# Designing a minibinder against an acylphosphatase-like protein

How can a small helical protein grip a surface where oily and charged side chains sit side by side? That is the problem posed by this acylphosphatase-like domain-containing protein from Ignisphaera aggregans. A binder must cover the nonpolar groups without stranding charges away from water. Nothing here is measured: all structures and effects on binding are computed.

Target sequence: MMCLKIYIKGVVKGVGYLAYIYIQAERLSIKGYARYFSDDIVEVVAIGSEDTVSRFVDRLRFHDTMAIVNNIEINKCSDIALTNVESFEIYFS

Starting binder, 87 residues: PSLEERAKKVEKEFKEIKEGVLKNDDNLTEEDFKEIEEKLKKAKKEFEEIKKEADEDLKKELEKDIIKVEGLQIYLAGLEKEFLARQ

Modelled complex:
Amino acid sequence: MMCLKIYIKGVVKGVGYLAYIYIQAERLSIKGYARYFSDDIVEVVAIGSEDTVSRFVDRLRFHDTMAIVNNIEINKCSDIALTNVESFEIYFS
Amino acid sequence: PSLEERAKKVEKEFKEIKEGVLKNDDNLTEEDFKEIEEKLKKAKKEFEEIKKEADEDLKKELEKDIIKVEGLQIYLAGLEKEFLARQ
């Protein structure tokens, strides 16, 4: 099991990107969440096998939406509380 | 039925549609795309109608539900585009 905390900076609000992230996570059985961290940053926590998490990150980078992704920062998760996540959720704050 | 009960019913219907699409995405027919798209439009409309009357806590949950429906709509549109290209 792998857990990544991902920050995606760009034009990411109001362009269908959060909806796209949700369905890509469901397709790949990724657990975690996505939320707006700020007006131009989406925070994503992705939990799954190394293979499925790697494929999911590719989908975040090479998306088919109106979003503009300028930068993606990827770190391993540091919070053990995230290990109890059983779904992929959407948060707005 | 209460607004919460209506919302849970639509959520259940949406989850069944989502699971069906994700399980069978290689085997959808032209009629399947039409039927599923209409069901998704109806589900989104019902979430939006419930949201108009909902308190703030339920509104937040319905906004999440709407995002999820929109996600499946995006995916379905991509599948249909590929289906038509192979005709």
């Amino acid at each position: 099991m792998m857990c990544l905390k991902i920050y995606i900076k760009g034009v990411v609000k109001g362009v269908g990107y959060l909806a796209y992230i949700y369905i890509q996570a469901e397709r790949l059985s990724i657990k975690g969440y996505a939320r707006y961290f700020s007006d131009d940053i989406v925070e994503v926590v992705a939990i799954g096998s190394e293979d499925t998490v790697s494929r999911f990150v590719d989908r975040l980078r090479f998306h088919d939406t109106m979003a503009i992704v300028n930068n993606i920062e990827i770190n391993k998760c540091s919070d053990i509380a995230l290990t109890n996540v059983e779904s992929f959720e959407i948060y707005f704050s | 039925p209460s607004l919460e009960e209506r919302a849970k019913k639509v959520e259940k219907e949406f989850k069944e549609i989502k699971e069906g699409v994700l399980k069978n995405d290689d085997n959808l027919t032209e009629e399947d795309f039409k039927e599923i798209e209409e069901k998704l439009k109806k589900a989104k409309k019902e979430f939006e109608e419930i949201k108009k009357e909902a308190d703030e806590d339920l509104k937040k949950e319905l906004e999440k539900d709407i995002i999820k429906v929109e996600g499946l709509q995006i995916y379905l549109a991509g599948l249909e585009k590929e289906f038509l290209a192979r005709q």

The site comprises a target helix bearing A19, Y20, Y22, I23, E26 and R27, and a stretch from E89 to F92. Binder helix 1 presents K18 and L22, while helix 3 presents E63, K64, I67, K68, L72 and Y75. Each variant is made from, and compared with, the baseline: the best design so far. Edits always refer to the binder.

## L22Y, K68Y and E70V

Do these edits loosen the binder's predicted hold?

Result: Yes, greatly, and no reliable pose emerges. In the baseline, L22 rests against target E26, K68 lies along target Y22 and pairs with target E89, and E70 grazes target A19. Losing the salt bridge or adding bulky rings could hurt, but the edits cannot be separated.

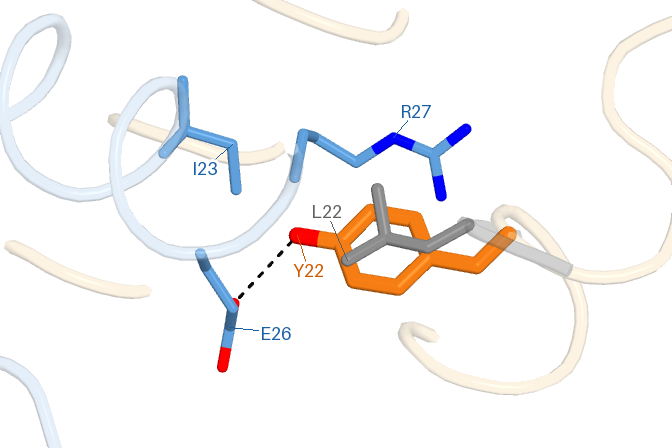
L22Y near target I23, E26 and R27, with the old side chain gray, the new one orange and target residues blue. Throughout, dashed lines are the polar contacts of just the one model drawn; some don't hold up in repeat predictions, and the text doesn't count them.

## E70P

Might E70P be expected to bind more poorly?

Result: Yes, far more poorly, with no dependable pose. E70 only brushes target A19, but it sits within helix 3. Proline lacks a backbone NH and probably distorts the helix that carries most of the interface.

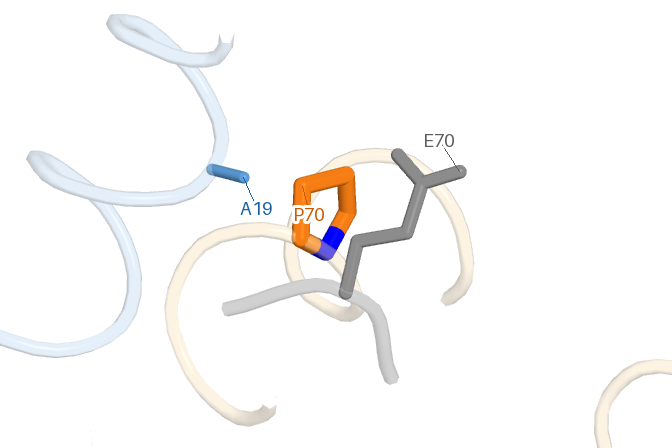
E70P laid onto the baseline pose, near target A19.

## L72E

What is the verdict on L72E?

Result: Very unfavourable for predicted binding, and the model cannot place the binder confidently. L72 in helix 3 covers target I23. Glutamate probably fails because isoleucine offers its charge nothing in exchange for lost water.

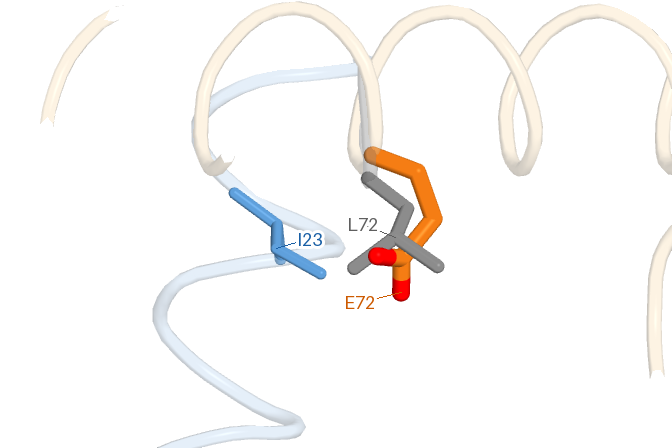
L72E near target I23.

## E63Y

Compared with the baseline, does E63Y improve predicted binding?

Result: No, it is on a par. Tyrosine lies against target F92 as glutamate does, and binder K64 also reaches that ring. An aromatic partner brings no evident gain, so the baseline stays.

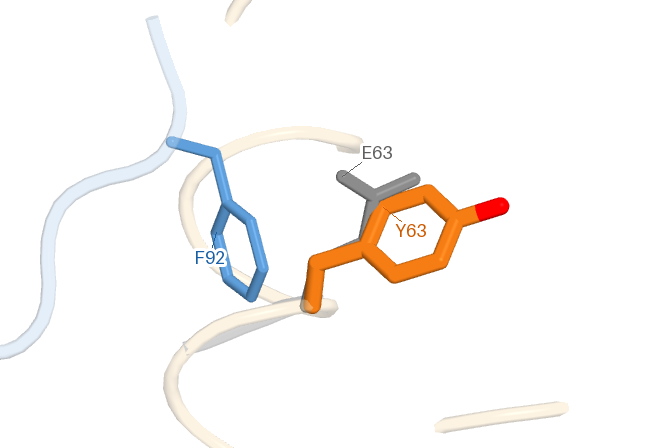
E63Y near target F92.

## L22F

How would binding shift if the binder took on L22F?

Result: It is predicted to strengthen, and this variant becomes the baseline. Leucine meets only target E26, whereas phenylalanine spans I23, E26 and R27. The broad ring plausibly covers both the isoleucine and the carbon stems of the charged residues.

Nearby, binder K18 gains contact with target I23, and binder D25 forms a salt bridge with target R27. Binder K64 shifts its packing from target I90 to F92, and binder K68 loses its pairing with target E89.

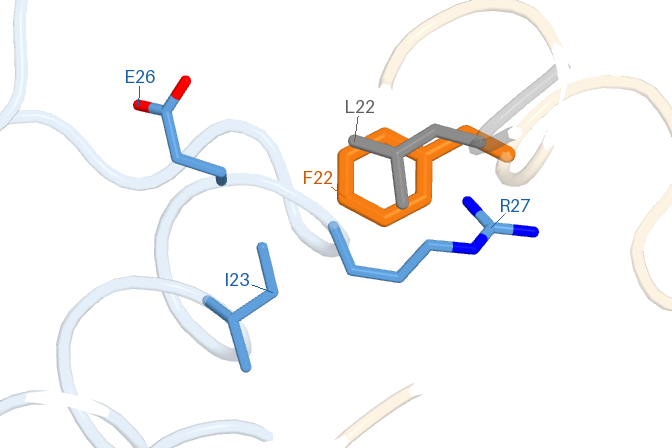
L22F near target I23, E26 and R27.

## K18E, D25K and E80V

Do these edits reduce the predicted hold?

Result: Yes, sharply, and the binder adopts a different pose. In the baseline, K18 hydrogen-bonds to target Y22 and pairs with target E26, while D25 pairs with target R27. Now E18 skims target I72 and K25 pairs with target D58. Position 80 has no lasting contact either way. The charge reversals would put like charges together at the original site, a likely cause of the move.

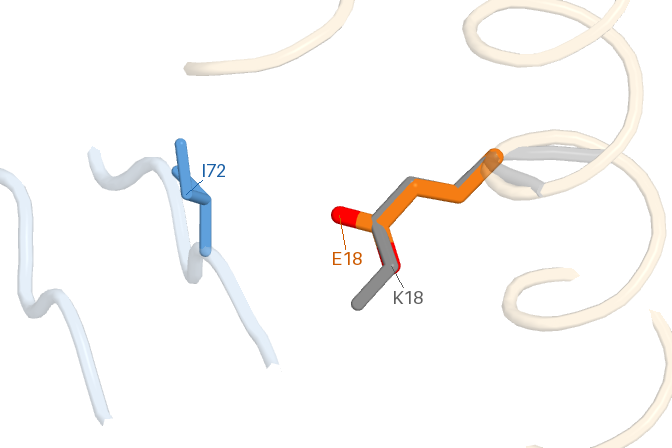
K18E near target I72, with the old binder laid onto the new pose.

## K68F

Might K68F be expected to bind more poorly?

Result: Yes, much more poorly. The ring still meets target Y22, but binder K18 loses its hydrogen bond to that tyrosine and its contact with target I23, and binder E63 leaves target F92. A flexible lysine seems to fit here in a way that a rigid ring cannot.

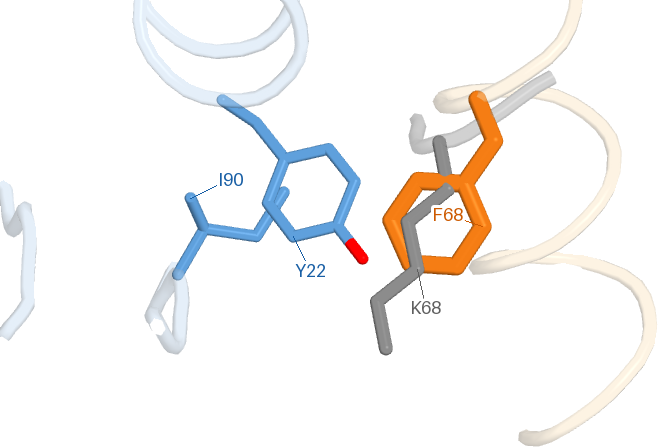
K68F near target Y22 and I90.

## E63F, K64V and K68F

What is the verdict on this combination?

Result: Strongly unfavourable in the prediction, with no trustworthy pose. Baseline E63 and K64 flank target F92, and K64 hydrogen-bonds to the backbone of target I90, which valine's side chain cannot do. K68F is damaging alone, so the other edits need not be to blame.

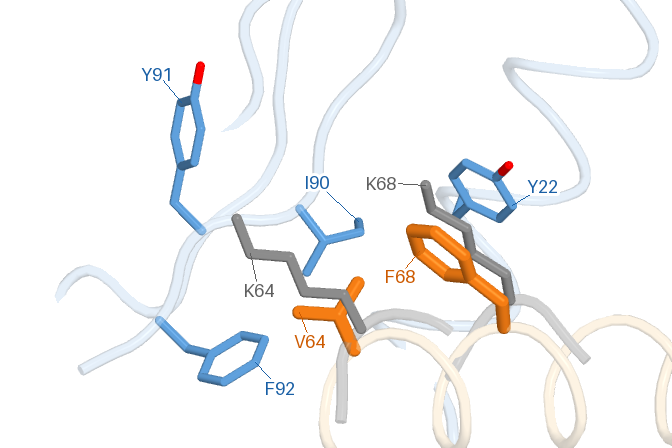
K68F and K64V near target Y22, I90, Y91 and F92.

## D55S

Does D55S improve on the baseline's predicted binding?

Result: No, the two are comparable. Neither side chain at this loop position keeps contact with the target, which probably explains the tolerance. Binder K64 regains packing against target I90, but the edit is not kept.

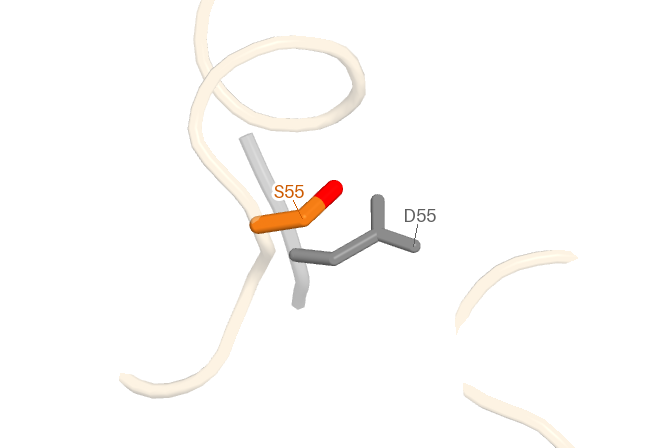
D55S, with no target residue close enough to be drawn.

## F22Y, K64H and K68L

How would binding shift with these edits?

Result: It would likely weaken greatly, and no convincing pose is found. The edits add a hydroxyl to the ring over target I23, E26 and R27, and replace the lysines beside target I90 and Y22. Both variants with tyrosine at binder position 22 also change K68, so the hydroxyl's own effect is unknown.

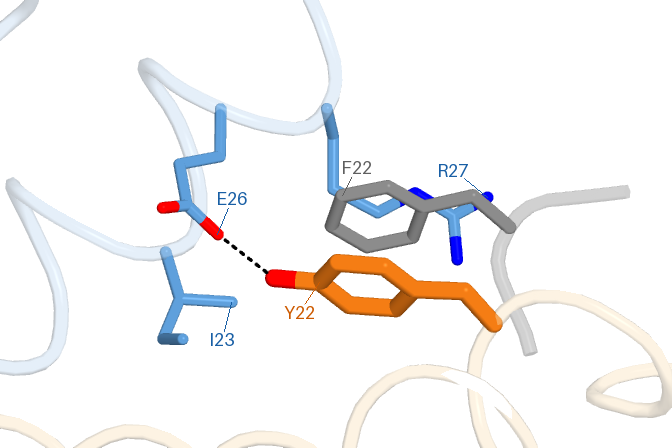
F22Y near target I23, E26 and R27.

## D25N, K68M and E70G

Do these edits weaken the predicted hold?

Result: Yes, severely, leaving the pose uncertain. N25 lacks the charge that pairs with target R27. M68 retains a flexible chain for target Y22 but no charge, and G70, near target A19, may destabilize helix 3. Any of these could contribute.

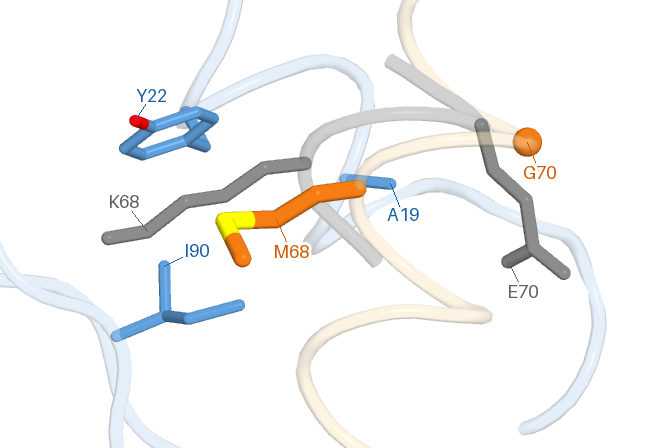
K68M and E70G near target A19, Y22 and I90.

## K18E, F22E and Y75L

Might this variant be expected to bind more poorly?

Result: Yes, far more poorly, without a credible pose. The new glutamates would face target E26 and probably repel it. Y75 lies across target I23 and R27 and hydrogen-bonds to the arginine, a bond leucine cannot supply.

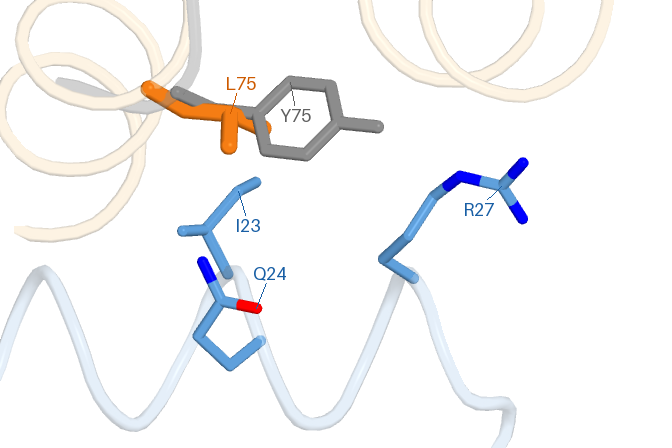
Y75L laid onto the baseline pose, near target I23, Q24 and R27.

## E63D, E70L and I74T

What is the verdict on these edits?

Result: Neutral, with predicted binding about unchanged. D63 still meets target F92. L70 and T74 give up faint contacts, the former with target A19 and the latter with target G16, A19, Y20 and D64. Binder K64 and K68 settle against target I90, while binder K18 leaves target I23. The faint contacts appear dispensable, and the baseline stays.

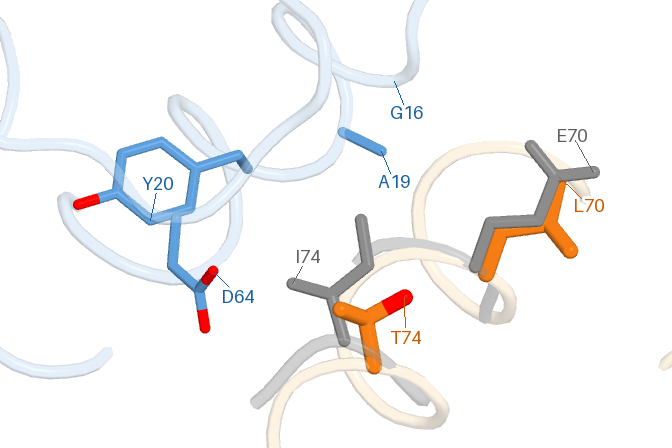
I74T and E70L near target G16, A19, Y20 and D64.

## K18R, K64A and E70M

Is predicted binding better than the baseline's with these edits?

Result: No, it is similar. Arginine preserves the hydrogen bond to target Y22 and the salt bridge to target E26, suggesting that either positive side chain serves. A64 loses the backbone hydrogen bond but nestles against target I90 and F92, and M70 still just reaches target A19. New contacts, including binder K68 with target E89 and binder F14 with target Y22, may offset losses. The edits are not kept.

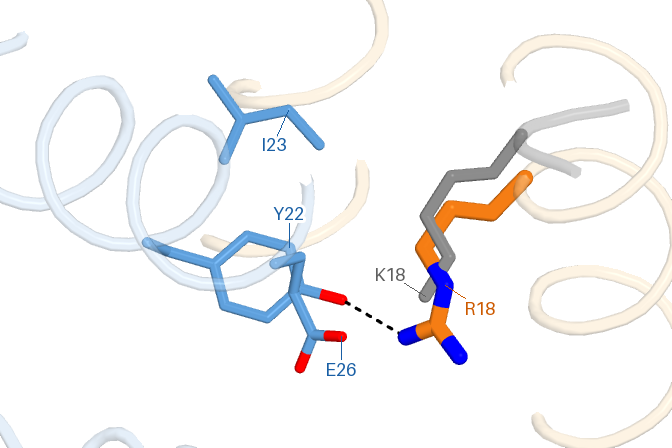
K18R near target Y22, I23 and E26.

## E63M

How would binding shift with E63M?

Result: It would probably not shift, so the baseline stands. Methionine keeps the contact with target F92, and binder I74 leans closer to target Y20. Acidic, aromatic and aliphatic side chains all seem acceptable at position 63.

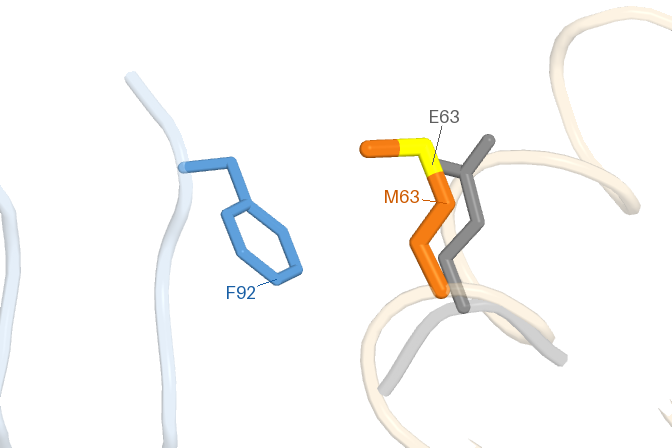
E63M near target F92.

## F22I

Does F22I reduce the predicted hold?

Result: Yes, greatly. Isoleucine reaches target E26 but not I23 or R27. The contacts of binder K18 with target I23 and binder D25 with target R27 also vanish. Those of binder K64 with target I90 and binder K68 with target E89 return. This largely reverses the changes seen with L22F, suggesting that the ring's reach matters beyond simple hydrophobicity.

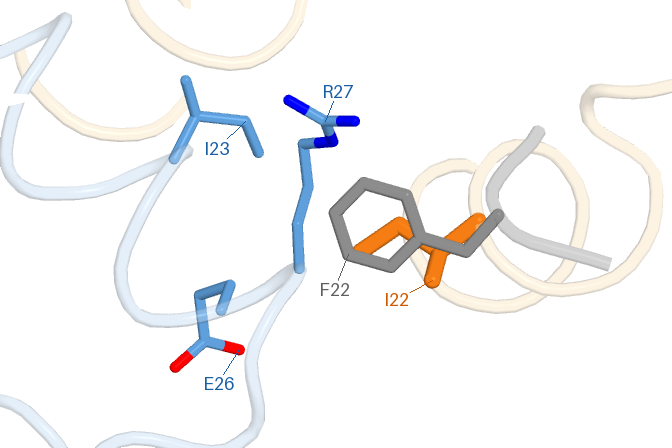
F22I near target I23, E26 and R27.

## D25E, I74L and G78R

Might this variant be expected to bind more poorly?

Result: No, it should bind better, and all three edits enter the baseline. E25 keeps the salt bridge with target R27. L74 sits against target Y20, which isoleucine only grazes. R78 comes lightly against target D64, where glycine has no lasting contact. Binder K64 again rests on target I90, and binder K68 pairs with target E89.

Closer packing and a positive charge near an aspartate are plausible benefits, and leucine and arginine also favor helices more than the residues they replace. No single edit can be credited.

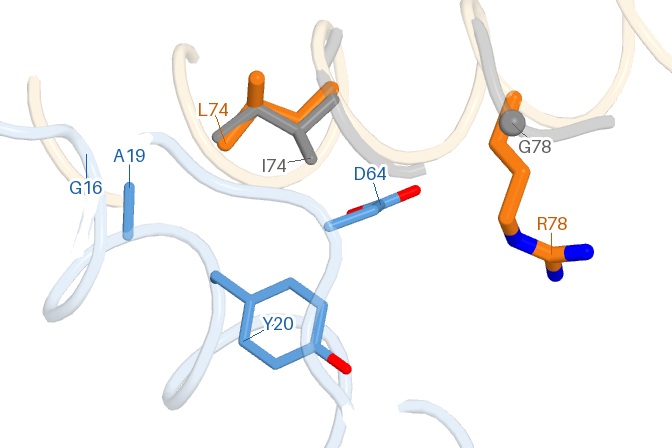
I74L and G78R near target G16, A19, Y20 and D64.

## F22L, L74I and Y75F

What is the verdict on this set?

Result: Unfavourable, with much weaker predicted binding. L22 reaches only target E26, and I74 merely skims target G16, A19 and Y20. F75 still covers target I23 and R27 but lacks the hydroxyl to bond with the arginine. Earlier variants implicate position 22, while the hydroxyl's share remains unresolved.

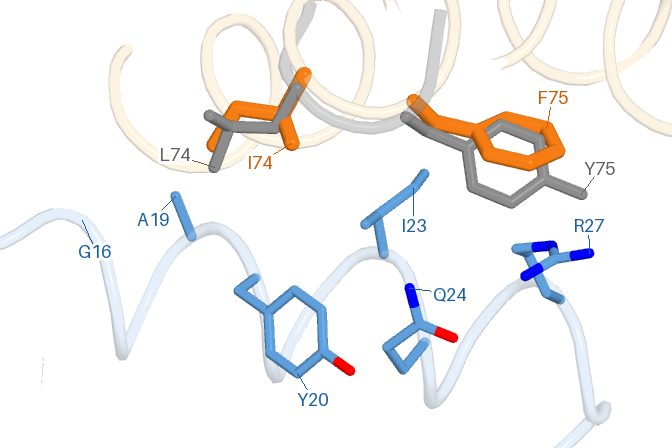
Y75F and L74I near target G16, A19, Y20, I23, Q24 and R27.

## L72F

Compared with the baseline, does L72F improve predicted binding?

Result: No, it declines steeply. Phenylalanine still meets target I23, but helix 3 loses other contacts: E63 with target F92, K64 with target I90, and I67 with target A19. New links from binder K64 to target E89 and binder K68 to target I90 do not make up for this. The larger ring probably nudges the helix out of place.

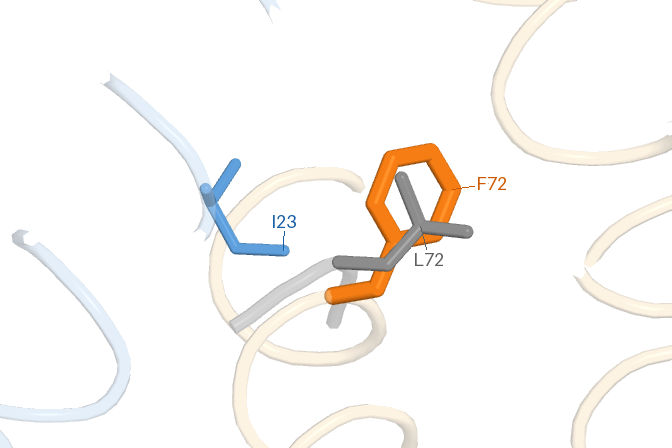
L72F near target I23.

## The best design

The best design carries L22F, D25E, I74L and G78R. It is predicted to bind far better than the starting binder, with a confidently modelled interface.

Final sequence: PSLEERAKKVEKEFKEIKEGVFKNEDNLTEEDFKEIEEKLKKAKKEFEEIKKEADEDLKKELEKDIIKVEGLQLYLARLEKEFLARQ

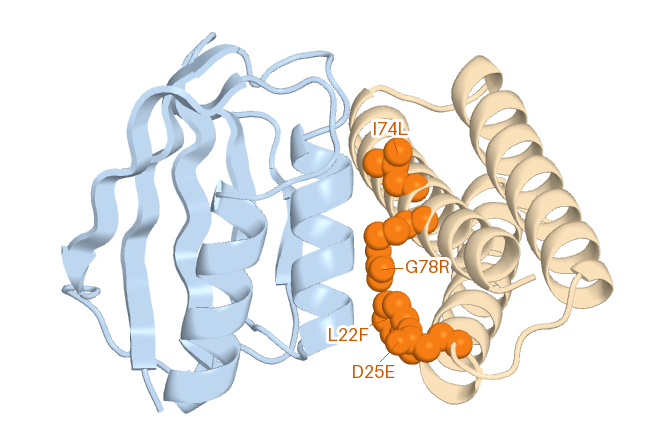
The final complex, with the target pale blue, the binder pale orange and side chains that differ from the start as orange spheres.

## What this target wants

The predictions favor a close nonpolar fit around target I23. Binder position 22 does best with phenylalanine, which also spans target E26 and R27, while position 72 prefers leucine to a charge or a larger ring. Binder Y75 completes this patch and hydrogen-bonds to target R27, although it is never edited alone. Binder I67, untested, lies against target A19, I90 and F92. Leucine at 74, against target Y20, and arginine at 78 are favored as part of a group with E25.

Around this patch, the predictions favor complementary charges: lysine or arginine at binder position 18 for target Y22 and E26, an acid at 25 for target R27, and lysine at 68 for target Y22 and E89. Every variant that replaces K68 fares much worse, though only phenylalanine is tried alone.

Binder positions 55, 63 and 70 allow more freedom, and 64 accepts alanine in one combination. The modelled results argue against proline within helix 3, smaller aliphatic residues at 22, bulky rings at 68 or 72, a charge at 72, and charge reversals facing target E26 and R27.